# Nanobody variants against a nuclear transport factor 2 family protein

The target was a nuclear transport factor 2 family protein from Acidobacteriota.

Target sequence: MRALVGLIACLLSACAWAQDVCRQIGADDCRDSIAFLHEFRAALEKNDKVAVALMLDYPVRATVKGKSKLVSRQGLLEHFDEIFDPATRCAILKSEDKDLFHNWQGYMIADGRIWWDKRAPKGTPKVKLADAEFVRLLPFHVITINNGGPTTVAACGGK

Starting nanobody, numbered sequentially along the chain: QVQLVESGGGLVQAGGSLRLSCTASGYISRRSIMAWYRQAPGKERELVAAISYYGSTYYADSVKGRFTISRDNTKNTVSLQMDSLKPEDTAVYYCNALVVLWPDDEAQDFWGQGTQVTVSS

Predicted structure:
Amino acid sequence: MRALVGLIACLLSACAWAQDVCRQIGADDCRDSIAFLHEFRAALEKNDKVAVALMLDYPVRATVKGKSKLVSRQGLLEHFDEIFDPATRCAILKSEDKDLFHNWQGYMIADGRIWWDKRAPKGTPKVKLADAEFVRLLPFHVITINNGGPTTVAACGGK
Amino acid sequence: QVQLVESGGGLVQAGGSLRLSCTASGYISRRSIMAWYRQAPGKERELVAAISYYGSTYYADSVKGRFTISRDNTKNTVSLQMDSLKPEDTAVYYCNALVVLWPDDEAQDFWGQGTQVTVSS
Repeated sequence: MRALVGLIACLLSACAWAQDVCRQIGADDCRDSIAFLHEFRAALEKNDKVAVALMLDYPVRATVKGKSKLVSRQGLLEHFDEIFDPATRCAILKSEDKDLFHNWQGYMIADGRIWWDKRAPKGTPKVKLADAEFVRLLPFHVITINNGGPTTVAACGGK
Repeated sequence: QVQLVESGGGLVQAGGSLRLSCTASGYISRRSIMAWYRQAPGKERELVAAISYYGSTYYADSVKGRFTISRDNTKNTVSLQMDSLKPEDTAVYYCNALVVLWPDDEAQDFWGQGTQVTVSS
């Protein structure tokens, strides 16, 4: 009897529900935001600069030559390794879904290293933008990259 | 240029099922939204179901629980499984794709030619 209760308790334990950060966040698009994050990390891990560039909203905020500024797509590609420096890359690649954060500004992870939100692409028909349910399906884009500086992620040499 | 080709329409008795399919030729971005619209005689075209690249879905209230949209991103295909069909579902069904184009990140709206669905009582 104790072995069956122990097995059932483990199966019914917090393992299943405690790992679902989207239930805690409560936003309708949270699972899509995680799918976007996984795609972004996969592109970044492969160092696929074109794939990463496709996932950003331009102009995008990033730090280039020590100055935070709005960067065009061409500027992002030219300064790619400076923007996705080793500490920033590592923090994003080692980030875990349980640390996802959401507020009125959008979603973020890696201690704020990247922020993403929905953006209506230029040219989206106005009739579709007037439909609140269609707007919920709009794609995510990275809107801010907070690159530079040391990381707090222990797996990346942080404290 | 994207071309959308629908299939699977036809005549079916009320309570029956049909599966619509739409395949896109050409580039479909990872940020595309694919959808099915329908237009009955004398009515405006209306959104029936839509699906994001990542699988989030929308359904019109009139079809919830009866219709299921899905997409296969490797084949650039969107499907609409239509169960428990009613005469009110009779319409021309249109495949739609809102595609974000490289390099300008501009959306363009592509439409199929439509496929007739007729539900007899």

All structures and outcomes described here were computed predictions, and binding was never measured.

## 1. R30N+I33T+S56V

In the starting nanobody, R30 of CDR1 formed a salt bridge with target E39, I33 lay against target F134, L137 and L138, and S56 of CDR2 hydrogen-bonded to target D32. The design ranked far worse than this parent sequence, which was retained. No reliable binding mode emerged. Removing a charge, a hydrophobic contact and a hydroxyl together may have cost too much.

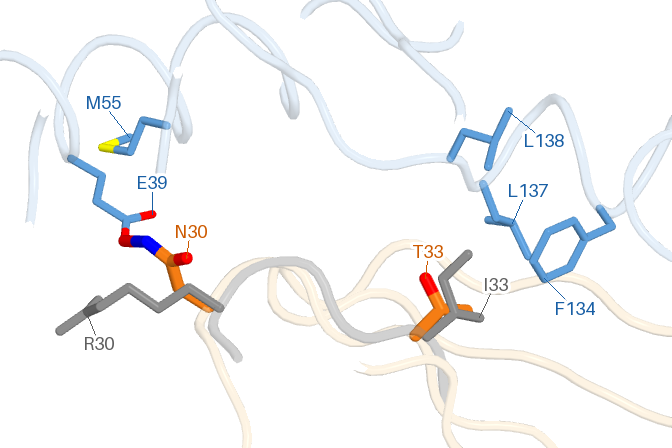
R30N and I33T near target E39, F134, L137 and L138, with old side chains gray, new ones orange and target residues blue. These views use one predicted model apiece and draw its polar contacts as dashes; the description keeps to bonds found in a majority of the models.

## 2. Y58F+L98Y+D105A

Binder Y58 rested against target E133 and binder L98 against target F134, while D105 of CDR3 only grazed the surface. Together the changes were predicted to be strongly deleterious. The nanobody could not be placed with confidence, so crowding by the larger Y98 remained only one possible cause.

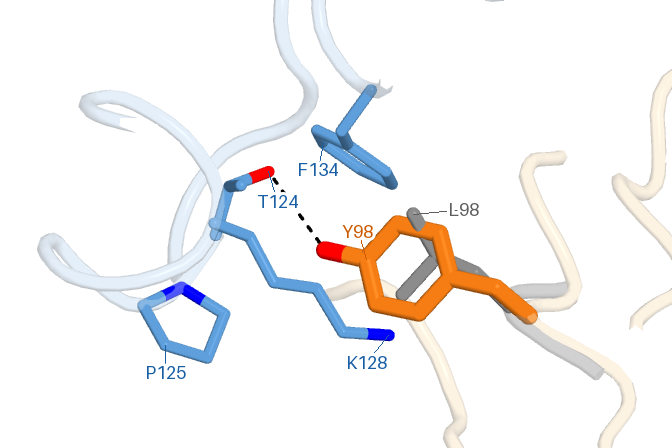
L98Y beside target T124, P125, K128 and F134.

## 3. S52H+Y54W

In CDR2, S52 hydrogen-bonded to target D32, and Y54 lay across target A35, F36 and E39, hydrogen-bonding to the last. The design underperformed badly in silico. Its placement was uncertain, but two enlarged side chains may not have fitted against this target helix.

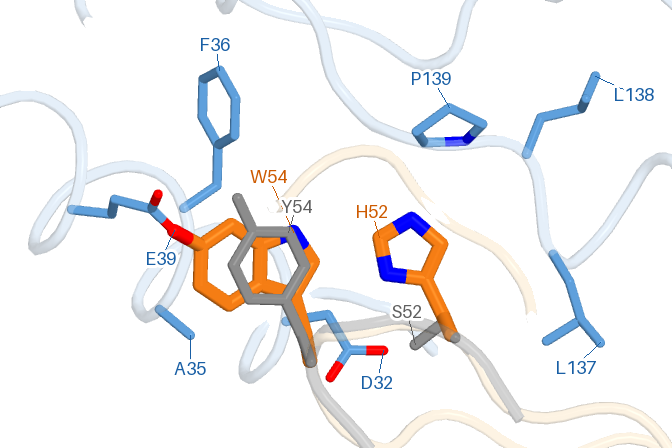
S52H and Y54W near target D32, A35, F36 and E39.

## 4. R30S+Y54K+W102E

Binder R30 and Y54 both engaged target E39, and W102 of CDR3 covered target A53, L54 and R73. This combination came out behind in the prediction. K54 and E102 formed salt bridges with target E39 and R73, respectively, but S30 made no lasting contact and hydrogen bonds were lost in each CDR. Exposed ion pairs apparently did not repay the lost aromatic and polar contacts.

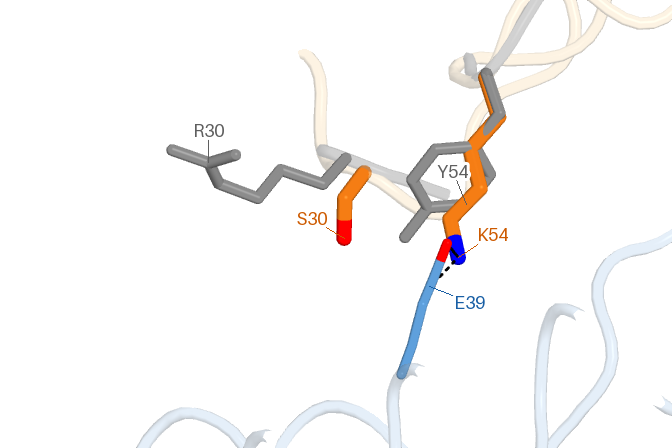
Y54K and R30S near target E39, with the old binder superimposed on the new pose.

## 5. S56R+N96W+A107Y

Binder S56 and N96 hydrogen-bonded to target D32 and K128, respectively. A107 of CDR3 sat against target P121 and shared a backbone hydrogen bond with target K122. The changes were predicted to destabilize the complex severely. No dependable structure resulted, plausibly because bulky residues had replaced small ones where the chains approached closely.

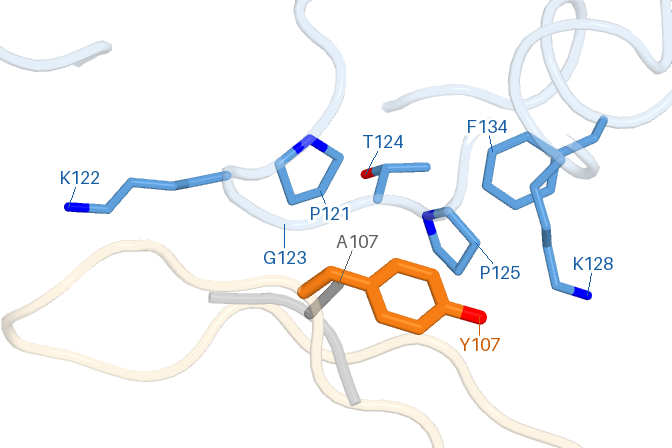
A107Y beside target P121, K122, G123, T124 and P125.

## 6. Y53K+Y58K+V99G

In CDR2, Y53 only brushed target E39 and Y58 contacted target E133; V99 of CDR3 had no consistent partner. The design outperformed the parent sequence in silico and replaced it. K53 formed a salt bridge with target E39, and K58 formed one with target D131 while staying against E133. Matching lysines to these acidic patches probably helped, although an effect of glycine on CDR3 could not be separated.

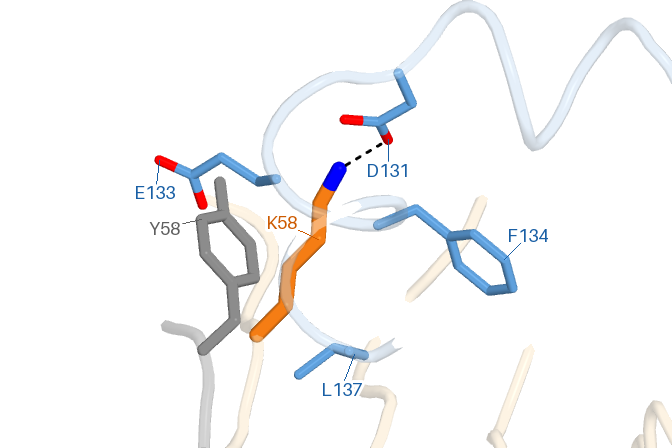
Y58K near target D131, E133, F134 and L137.

## 7. V100N

In the new parent sequence, V100 of CDR3 leaned on target L54. This single change was predicted to be beneficial and was carried forward. N100 itself only skimmed target P121. Elsewhere, binder S52 gained a hydrogen bond to target D32, the binder T57 backbone gained one to target R136, and binder P103 reached target L54, while CDR3 backbone bonds to target R73 disappeared. The benefit thus seemed indirect, perhaps arising from how the loops settled.

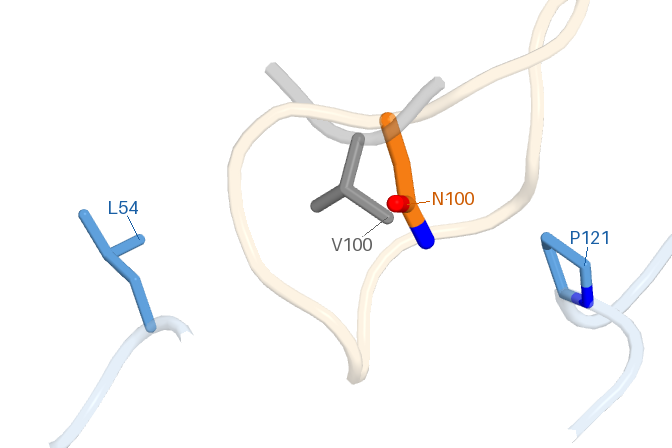
V100N with target L54 and P121.

## 8. I28F+S56T

I28 of CDR1 had no persistent target contact, whereas binder S56 hydrogen-bonded to target D32. The pair was predicted to be neutral and was not adopted. F28 stayed off the interface. T56 preserved the bond and added contacts with target R136 and L137, but the hydrogen bonds from binder S52 and T57 were lost, possibly cancelling the gain.

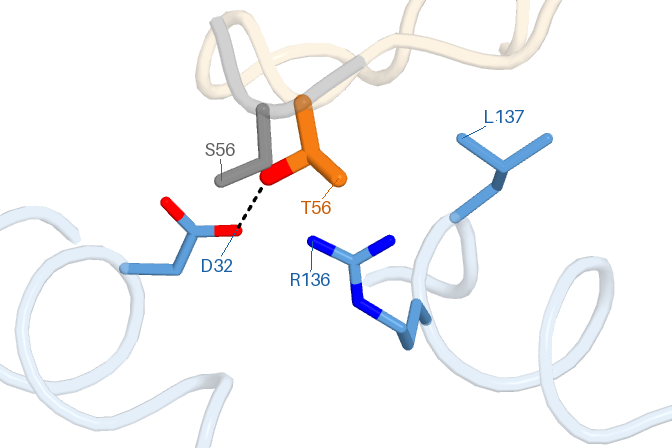
S56T among target D32, R136 and L137.

## 9. S56R+L98F+L101A

Binder S56 bonded to target D32, while in CDR3, L98 contacted target T124 and F134 and L101 grazed target L54. The design ranked about level with the parent sequence, which was kept. R56 formed salt bridges with target D28 and D32 but approached the positive target residues K118 and R136, so repulsion may have offset attraction. F98 additionally reached target P125 and K128, A101 made no lasting contact, and binder S52 and T57 again lost their hydrogen bonds.

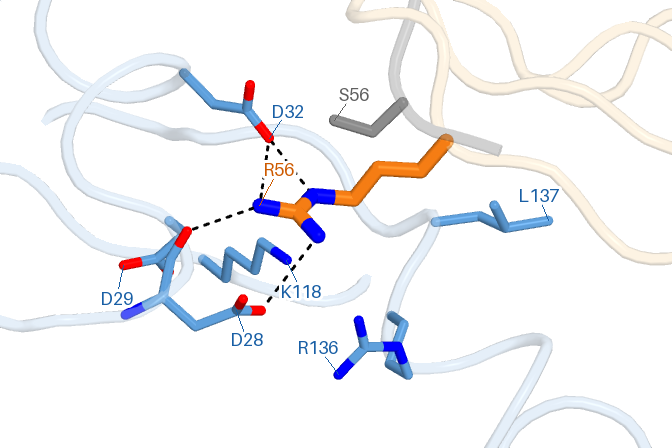
S56R near target D28, D32, K118 and R136.

## 10. R31N+L101Y+P103T

Binder R31 lay against target L54, which binder L101 touched lightly. P103 of CDR3 nestled among target L54, L56, Y58 and H141. The design ranked worse than the parent sequence. Neither N31 nor Y101 held a contact, and T103 merely brushed target R73. Losing the proline's nonpolar contacts and backbone rigidity was a plausible cause, though it was not tested alone.

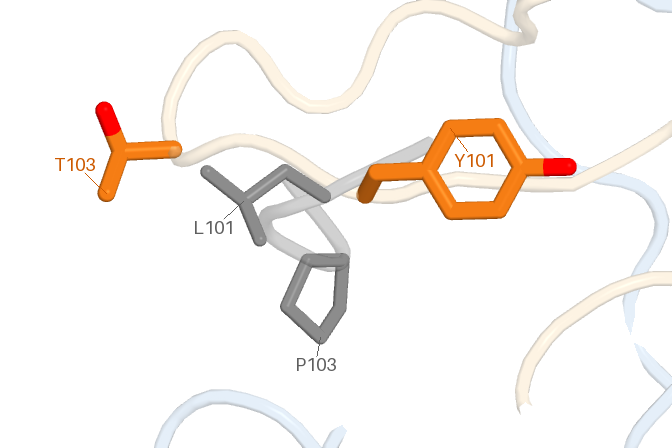
P103T and L101Y, with the old binder superimposed on the new pose.

## 11. R31K+N96Y+L101T

Binder R31 and, marginally, L101 contacted target L54, and binder N96 hydrogen-bonded to target K128. This design came out far behind in the prediction. Y96 rested on target K128 without the hydrogen bond, and K31 and T101 had no stable partners. Binder S52, W102 and P103 also lost contacts, suggesting a disturbance that spread beyond the changed sites.

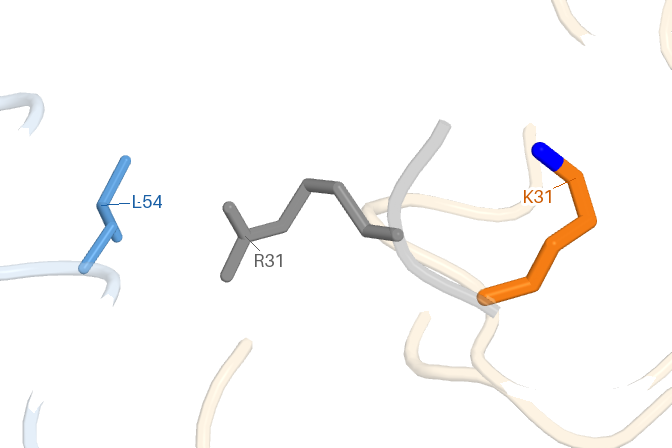
R31K beside target L54.

## 12. P103S+D109R

Binder P103 occupied the patch around target L54 and Y58, and binder D109 formed a salt bridge with target K128. The changes were predicted to destabilize the complex greatly. No trustworthy pose was obtained. Arginine would be expected to repel the target lysine, and serine offered little to replace the proline ring.

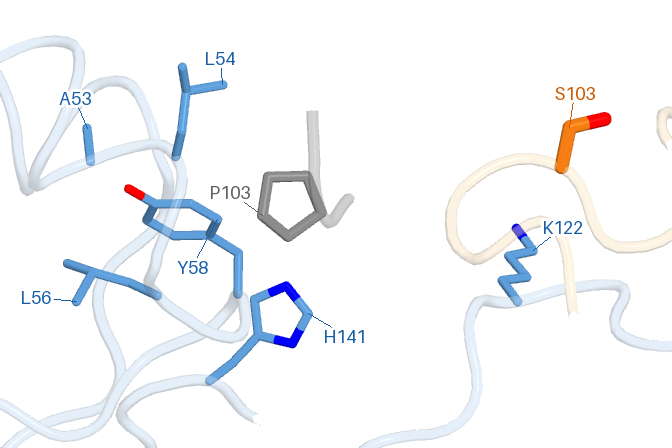
P103S near target L54, L56, Y58 and H141, with the variant superimposed on the earlier design's pose.

## 13. I28F+L98N+D109E

Binder I28 lacked a regular partner, L98 lay against target T124 and F134, and D109 paired with target K128. The design came out ahead in the prediction and became the parent sequence. E109 kept the salt bridge, N98 lightly touched target K128, and F28 remained unengaged. Binder Y54 gained contact with target P139 and binder N100 with target P121, while binder N96 lost its hydrogen bond. The longer acid may have eased the fit, but the contacts did not identify which change mattered.

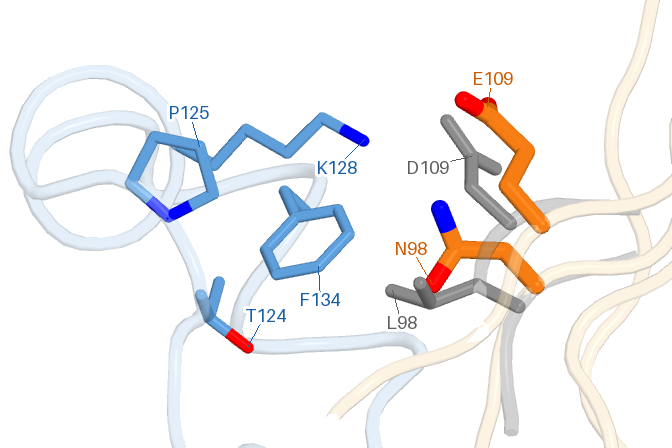
L98N and D109E near target T124, P125, K128 and F134.

## 14. L101F+W102L

In CDR3, L101 skimmed target L54, and W102 spread over target V50, A53, L54 and R73. The pair was predicted to stabilize the complex, and both changes joined the parent sequence. F101 and L102 made only glancing contacts. However, binder N98 now hydrogen-bonded to target K128 and met target F134, and binder D104 regained contact with target R73. Removing the large indole may have let the rest of the loop seat better.

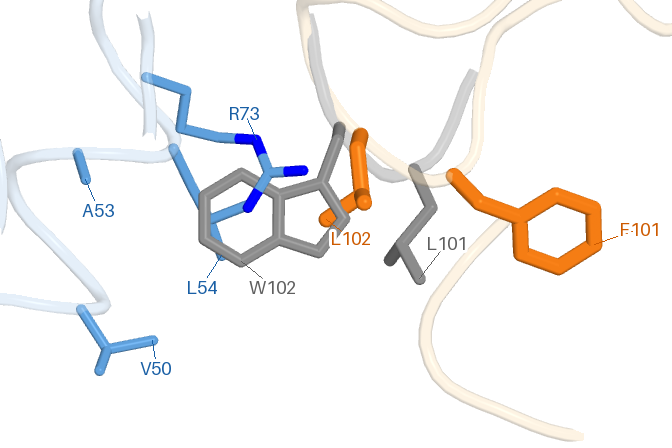
W102L and L101F near target V50, A53, L54 and R73.

## 15. N100V

Binder N100, which lay against target P121, was returned to the original valine. The reversion ranked far worse than the parent sequence. V100 touched the same proline, so the contacts did not explain the drop. The result nevertheless agreed with design 7, and asparagine may have supported a loop conformation that β-branched valine disfavored.

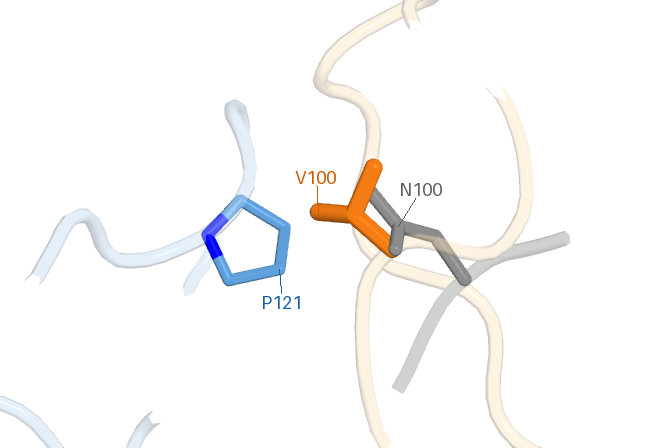
N100V beside target P121.

## 16. F101W+D105Y

Both CDR3 residues were peripheral, with F101 grazing target L54 and D105 grazing target P121 and K122. In silico, the design underperformed by a wide margin. Y105 gained a backbone hydrogen bond to target K122, but W101 found no steady partner. Binder P103 shifted from target L54 and Y58 to target D57, and binder D104 lost its close fit against target R73, suggesting that the larger rings displaced the loop.

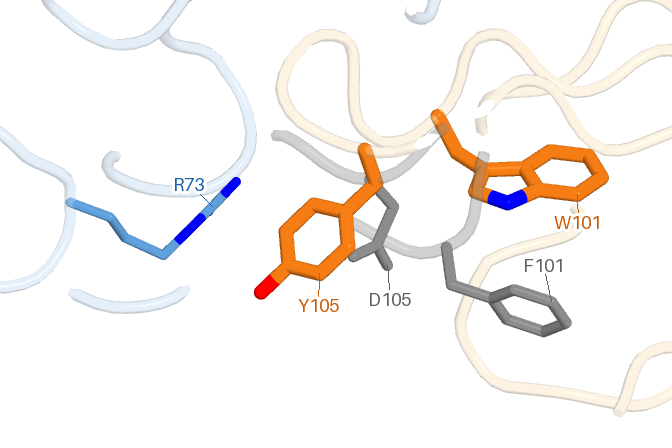
D105Y and F101W with target R73.

## 17. Y54M+N100R+P103E

Binder Y54 sat among target D32, A35, F36, P139 and F140, hydrogen-bonding to the F140 backbone. Binder N100 contacted target P121, and binder P103 met target L54 and Y58. The combination was predicted to be highly deleterious. No binding mode was well defined, perhaps because two well-seated rings and the favored asparagine were removed at once.

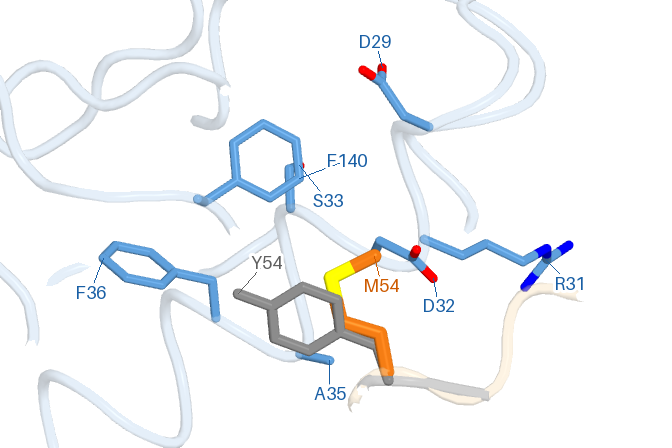
Y54M near target D32, A35, F36 and F140, with the variant superimposed on the earlier design's pose.

## 18. S52A+S56N+A107N

Binder S52 and S56 both hydrogen-bonded to target D32. Binder A107 fitted against target P121 and T124, with its backbone bonded to that of target K122. The design fell far behind the parent sequence in the prediction and could not be positioned reliably. Loss of both hydroxyls, or crowding at position 107, could have been responsible.

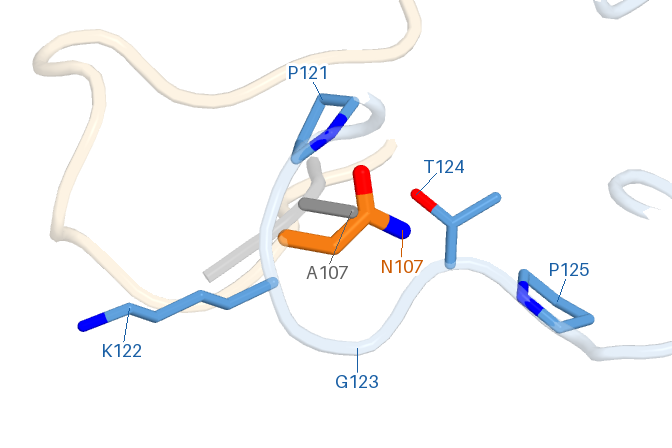
A107N beside target P121, K122, G123, T124 and P125.

## The resulting nanobody and the target's preferences

Design 14 was the best overall and ranked far better than the start, with a confidently modelled interface. It carried I28F+Y53K+Y58K+L98N+V99G+V100N+L101F+W102L+D109E.

Final sequence: QVQLVESGGGLVQAGGSLRLSCTASGYFSRRSIMAWYRQAPGKERELVAAISKYGSTKYADSVKGRFTISRDNTKNTVSLQMDSLKPEDTAVYYCNANGNFLPDDEAQEFWGQGTQVTVSS

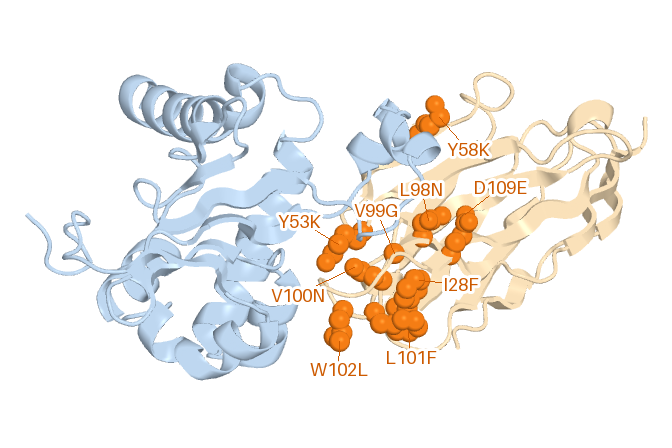
The whole final complex, with the target pale blue, the binder pale orange and side chains that differ from the start as orange spheres.

In CDR2, the predictions favored small hydroxyl side chains at positions 52 and 56 facing target D32, lysine at 53 facing target E39, and tyrosine at 54 against target A35, F36 and F140. Lysine at binder position 58 suited the acidic surface near target E133. In CDR1, hydrophobic I33 covered target F134, L137 and L138, and R31 hydrogen-bonded to the backbone of target L54.

In CDR3, they favored N98 and an acid at 109 around target K128, P103 against target L54 and Y58, D104 paired with target R73, and a small A107 beside target P121. Asparagine at binder position 100 was the only preference isolated by single changes; the others were inferred from combinations and modelled contacts. A large aromatic residue at 102 was unnecessary.

The predictions disfavored designs that put bulky residues at binder positions 52, 96, 105 or 107, replaced binder Y54 or P103, restored valine at 100, or placed a positive charge opposite target K128.